Student: A proline sits in a loop at this site, with hydrophobic and acidic helix surfaces nearby. The target is a putative bacterial toxin-antitoxin system toxin component of the PIN family.

Target sequence: MHVVLGTNVVVSGILSPTGPPGRLLDLVMDETLQLVVESRILQDYLEVLLRPRFALPEAAVIRLVDNLEDLAIQVLADPWPHPLPDPDDAVFLATAKAGMALLAAGNIAHFPPALRGTIEVLKPRDLINRLDRDELA

The starting design, an 87-residue minibinder: MSLREELIEKYEKAKEKLEELKKYDHGFGQFYVDAAEDYLEKFAKLAEKGDEDDDEELEKLIELAIQSLKNAIVVLKRYEERRRRRQ

Here is the predicted structure of the unmutated complex.
């Protein structure tokens, strides 16, 4: 299964590793989920994780983002053809399309069904519940 | 025991736990091992200056280190459990 992680999913998983975002990071790091990225997404991960309010060590953050880059399929994404409520979110949908991936995002209201084409967008909890259900079955 | 002495005891205990955790193979949890090491290194450098005005910052650093160590343990246990189930 190919997945794009919204930046807030990565941040939430780091700050609170026991919840669904942290479990998604586990699955990405052990390659059960195939992470898909684009260079602007990797830059966003680094920039947001290094915000002073999180008090995270720079060296540890850089190493984490480098590890994500090494594990991921990196794609070149065409511009997304629809305006979104936040234009900065377009790269996540475009990357998911280029990598034939779903998008895991905490702020699902930013991705209205009419504007996301055929890309499936799930909250981390809903994706984890799907994976747990499939494992049980 | 003074606050500074309590903070140094916490540092010694946390450093011992960090060195124990470094012996394991971590997945995602390696982030928290690296973070704990950075916080403890900053604690040691700041404490070495001997400035009593730094106790509040030292307390902040040790609390961050301890929380990072707790997160590393939680993630390691989850990582090891998954590895056992996969065989």
């Amino acid at each position: 299964m190919h997945v794009v992680l919204g930046t807030n999913v990565v941040v939430s998983g780091i700050l609170s590793p026991t919840g669904p975002p942290g479990r998604l990071l586990d699955l990405v790091m052990d390659e059960t989920l195939q992470l898909v990225v684009e260079s602007r997404i990797l830059q966003d991960y680094l920039e947001v994780l290094l915000r002073p309010r999180f008090a995270l060590p720079e060296a540890a953050v850089i190493r984490l983002v480098d590890n994500l880059e090494d594990l991921a399929i990196q794609v070149l994404a065409d511009p997304w053809p629809h305006p979104l409520p936040d234009p900065d979110d377009a790269v996540f949908l475009a990357t998911a399309k280029a990598g034939m991936a779903l998008l895991a995002a905490g702020n699902i209201a930013h991705f209205p069904p009419a504007l996301r084409g055929t890309i499936e967008v799930l909250k981390p909890r809903d994706l984890i519940n799907r994976l747990d259900r499939d494992e049980l079955a | 025991m003074s606050l500074r002495e309590e903070l140094i005891e916490k540092y010694e205990k946390a450093k011992e736990k960090l060195e124990e955790l470094k012996k394991y193979d971590h997945g995602f949890g390696q982030f928290y091992v690296d973070a704990a090491e950075d916080y403890l290194e900053k604690f040691a450098k700041l404490a070495e200056k001997g400035d009593e005005d730094d106790d509040e910052e030292l307390e902040k650093l040790i609390e961050l280190a301890i929380q990072s160590l707790k997160n590393a343990i939680v993630v390691l246990k989850r990582y090891e459990e998954r590895r056992r189930r996969r065989q």

Tutor: That proline is target P17. The binder faces the site with its second and third helices. All structures and binding effects here are computed, not measured. Each step mutates the baseline, meaning the best design so far, and is compared with it.

Student: What do A35Y and R86Q do to target engagement?

Tutor: Much weaker engagement is predicted. On helix 2, the tyrosine keeps alanine's contact with target P57 and adds L56. On helix 3, glutamine loses arginine's salt bridge to target D30 and hydrogen bond to T32. Either crowding or those lost bonds could be responsible.

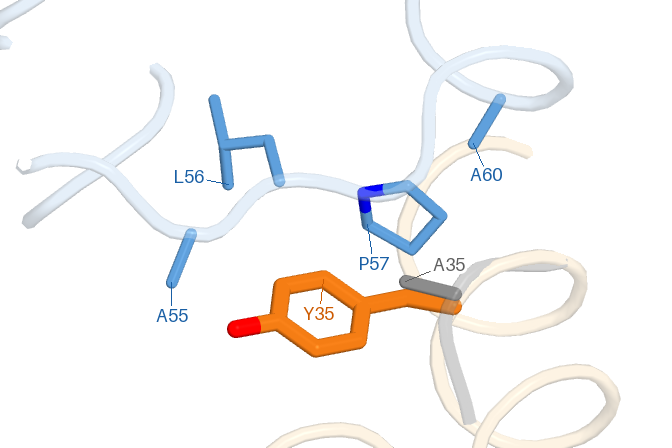
A35Y beside target A55, L56, P57 and A60, with the old side chain gray, the new one orange and target residues blue. In every panel, a dashed line is a polar contact in that particular model; a bond that most other predictions lack is treated as absent in the text.

Student: Do R78N and R82K strengthen, weaken or preserve binding?

Tutor: They weaken it greatly, by this estimate. On helix 3, R78 bonds to the target's P17 backbone, lies against R23 and pairs with D26, whereas the shorter asparagine only grazes T18. Lysine at 82 switches that position's salt bridge from target D30 to D26 and approaches the like-charged R23.

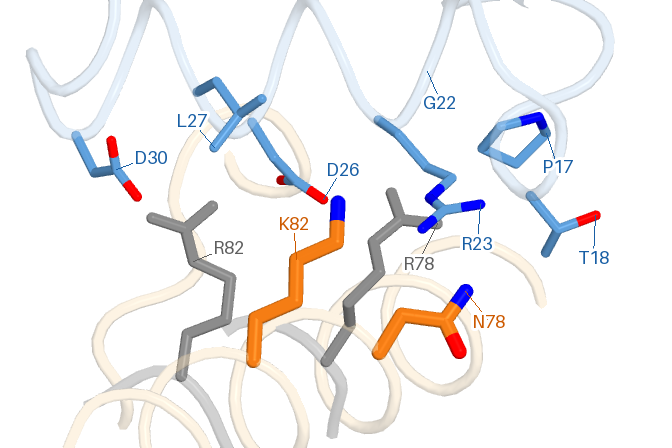
R78N and R82K with target P17, T18, R23, D26 and D30.

Student: Any binding penalty from F28N with N71L?

Tutor: Yes, a predicted penalty. F28, on helix 2, covers target I14, L25, D26 and M29, but the small, polar asparagine reaches only L25. Position 71, on helix 3, touches target P17 either way, so lost hydrophobic packing at 28 is a plausible cause.

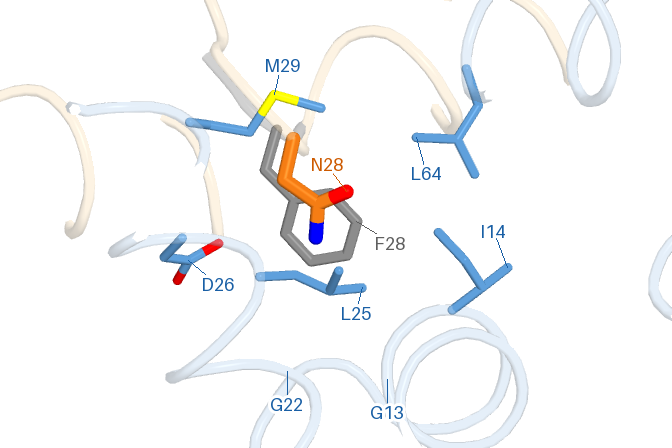
F28N with target I14, L25, D26 and M29.

Student: Predict the consequence of D34W and A35I.

Tutor: Much weaker engagement is expected. On helix 2, tryptophan still lies against target A60 and R63 but cannot replace aspartate's salt bridge to R63. Isoleucine keeps the contact with target P57, while binder F31 loses target V61, perhaps because the added bulk shifts the helix.

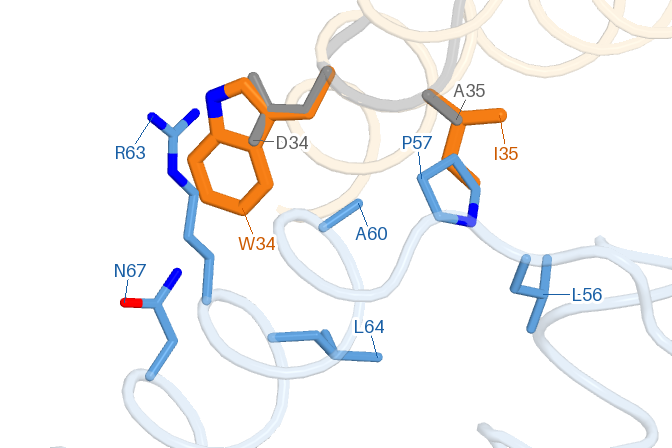
D34W and A35I with target P57, A60 and R63.

Student: What is your best estimate for G27A, V74Y and V75L?

Tutor: They strengthen binding, by this estimate, and all three enter the baseline. Alanine in the binder's loop meets target D30, where glycine has no steady contact. On helix 3, Y74 rests on target T18, which valine only brushes, and L75 reaches target D26 as well as P17. Broader coverage may outweigh losses elsewhere, including binder R78's hydrogen bond, but no mutation earns the credit alone.

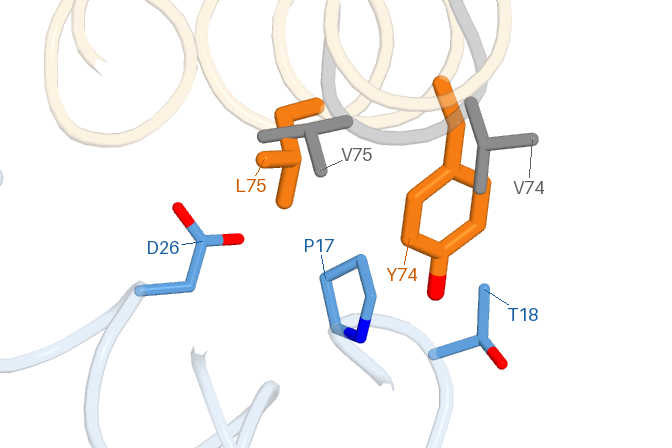
V74Y and V75L with target P17, T18 and D26.

Student: Is there a penalty for F28M, A35L and L75Y?

Tutor: Yes, a large one in the prediction. In this baseline F28 also reaches target P17 and G22, yet methionine retains only M29. Binder L35 adds target L56, and binder Y75 adds a hydrogen bond to the target's G22 backbone. These gains apparently cannot replace a broad aromatic surface.

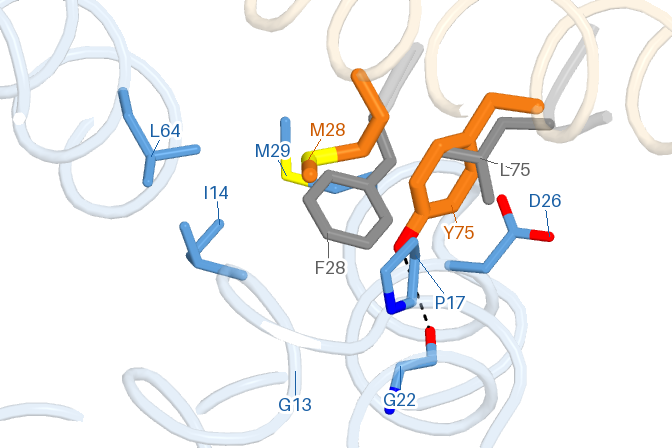
F28M and L75Y with target I14, P17, G22, D26 and M29.

Student: How does engagement respond to D38G and N71F?

Tutor: It is predicted to be stronger, and both join the baseline. Glycine on helix 2 gives up most of aspartate's contact with target P57. Phenylalanine replaces asparagine against target P17, and aromatic faces generally suit proline rings. Binder F31 also regains target L56, and binder Y32 its hydrogen bond to the target's G13 backbone. The two mutations' effects cannot be separated.

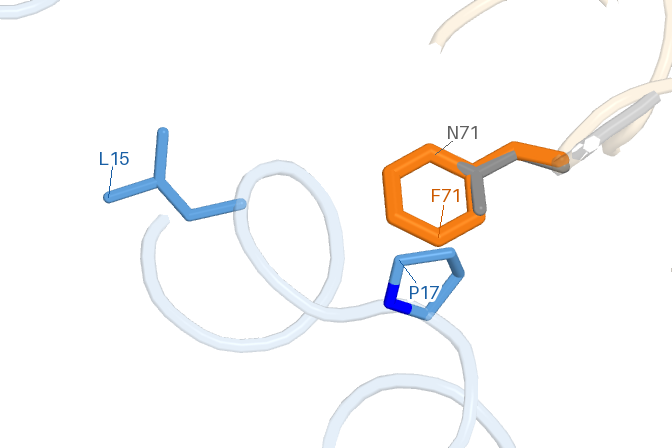
N71F with target L15 and P17.

Student: Would F28W and F71W strengthen, weaken or preserve binding?

Tutor: Weaken it, by this estimate. W28 keeps phenylalanine's partners and adds a hydrogen bond to target D26, while W71 touches target T18 besides P17. Binder A27 loses its contact and Y32 its bond to target G13, but the contacts do not clearly explain the decline.

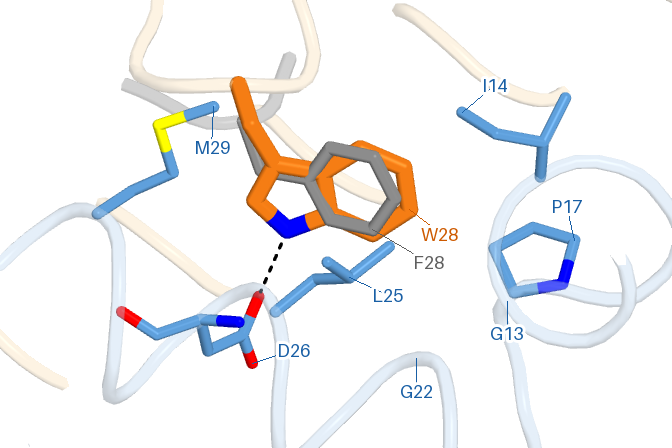
F28W with target I14, P17, G22, L25, D26 and M29.

Student: Any penalty from A35Q and R82W?

Tutor: Yes, a heavy computed penalty. Baseline R82 pairs with target D26 and D30 and touches L27, whereas neutral tryptophan merely leans on D30. Glutamine, like alanine, meets target P57. Lost charge pairing is a reasonable suspect, though bulk at 35 may contribute.

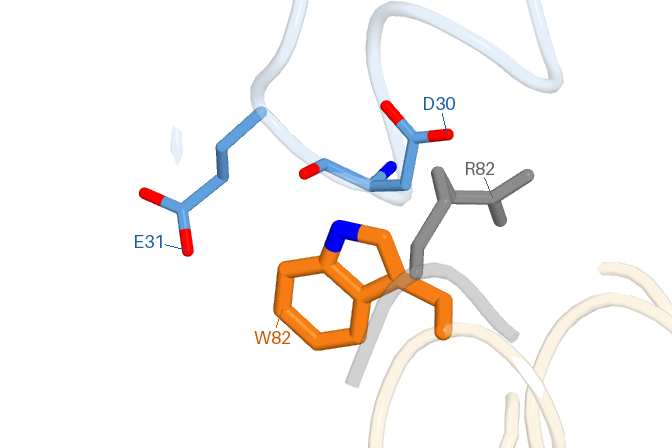
R82W with target D30 and E31, the old binder laid onto the new pose.

Student: What do you predict for A35Y with R86S?

Tutor: Much weaker modelled engagement. Tyrosine again adds target L56 to P57, and serine forfeits arginine's bonds to target D30 and T32. Binder F28 also slips off target P17 and G22. This echoes the first step, with the blame still unresolved.

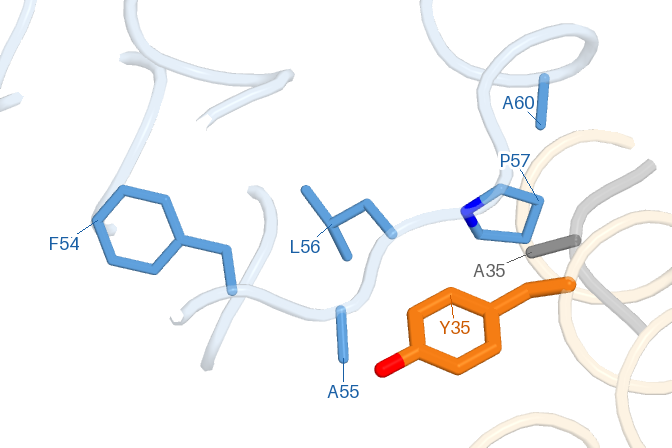
A35Y with target F54, A55, L56, P57 and A60.

Student: And your estimate for F71V and Y79L?

Tutor: They roughly preserve binding, by this estimate, and the baseline stays. Valine still touches target P17, and leucine on helix 3 keeps tyrosine's contact with target D30. Although binder L75 loses target P17, neither replaced ring seems indispensable.

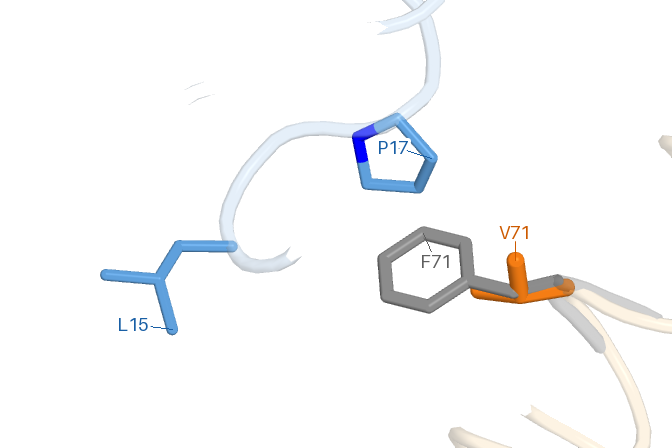
F71V with target L15 and P17.

Student: Do D34K and A35G carry a penalty?

Tutor: Yes, a large one is predicted. Lysine turns the salt bridge with target R63 into a meeting of positive charges, and glycine scarcely reaches target P57. Glycine also tends to destabilize helices, so both mutations could hurt.

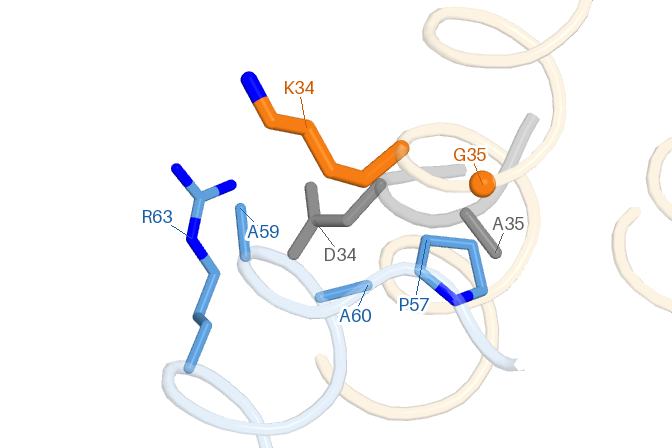
D34K and A35G with target P57, A60 and R63.

Student: Predict what follows from F31E and R86V.

Tutor: Much weaker engagement is expected, and the binder cannot be placed reliably, so its new contacts are unknown. Baseline F31, on helix 2, nestles among target I14, L56, A60, V61 and L64, where burying a charge should be costly. Valine also lacks the chemistry for arginine's bonds to target D30 and T32.

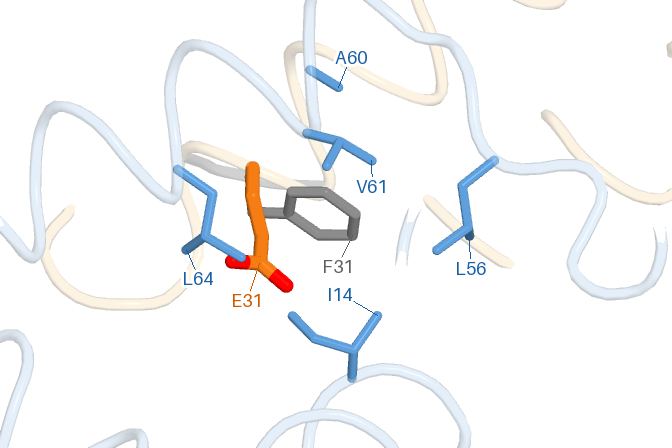
F31E laid onto the earlier design's pose, with target I14, L56, A60, V61 and L64.

Student: Which way do F31V and A35K move binding?

Tutor: They weaken it sharply, by this estimate. Of phenylalanine's partners, valine keeps only target A60, suggesting that a hydrophobic side chain here also needs reach. Lysine retains alanine's contact with target P57. Binder A27 moves from target D30 to L64 and N67, hinting at a shifted pose.

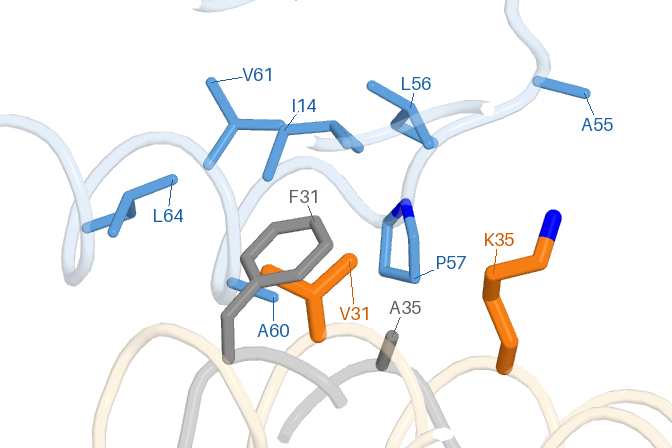
F31V and A35K with target I14, L56, P57, A60, V61 and L64.

Student: Any penalty from F28K, Q30L and Y74N?

Tutor: Yes, a severe predicted penalty. None of the new side chains holds a steady contact. The binder loses F28's whole patch, Q30's contact from helix 2 to target R63, and Y74's with target T18. Charged lysine is presumably a poor match for that largely nonpolar patch.

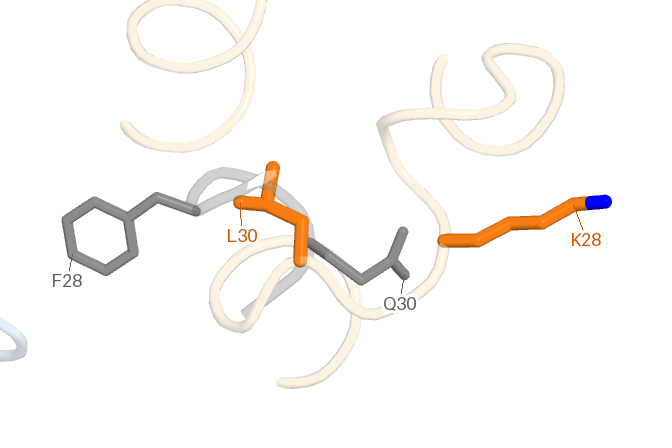
F28K and Q30L, the old binder laid onto the new pose, with no target residue close enough to draw.

Student: What happens to engagement with F31L, F71L and Y79F?

Tutor: It is predicted to be much weaker. L31 keeps target I14 and A60 but loses L56, V61 and L64. Binder positions 71 and 79 still touch target P17 and D30, respectively. Since they tolerate another pair of substitutions, an underfilled pocket at 31 is the likelier explanation, though unproven.

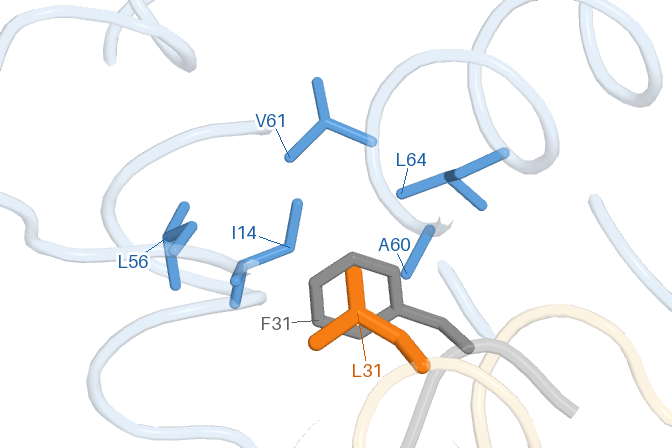
F31L with target I14, L56, A60, V61 and L64.

Student: Which design comes out best overall?

Tutor: The one carrying G27A, D38G, N71F, V74Y and V75L. It is predicted to bind better than the start, with a confidently modelled interface.

Its sequence: MSLREELIEKYEKAKEKLEELKKYDHAFGQFYVDAAEGYLEKFAKLAEKGDEDDDEELEKLIELAIQSLKFAIYLLKRYEERRRRRQ

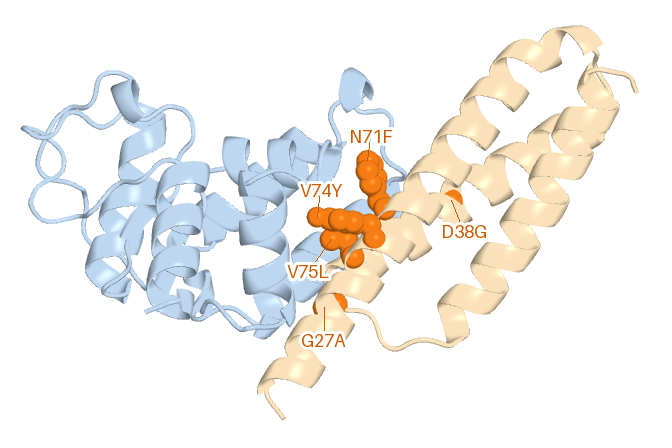
The whole final complex, target pale blue and binder pale orange, with side chains that differ from the start as orange spheres.

Student: So what does this target want from a binder?

Tutor: Every step combines mutations, so lessons about single positions are inferences. On helix 2, the predictions favor phenylalanine at both 28 and 31, covering the hydrophobic surfaces around target I14. They favor aspartate at 34, opposite target R63, and alanine at 35, against target P57. Binder Y32 and Y39 hydrogen-bond to the target's backbone, though no step tests them.

On helix 3, they favor nonpolar or aromatic side chains at 71, 74 and 75, around target P17 and T18, and arginines at 78, 82 and 86, facing target D26 and D30. Binder A27 and G38 accompany the gains, while 71 and 79 allow some variation.

The predictions disfavor designs that replace F28 or F31, even with other hydrophobic residues, that enlarge or shrink A35, or that give up the salt bridges of binder D34 and those arginines.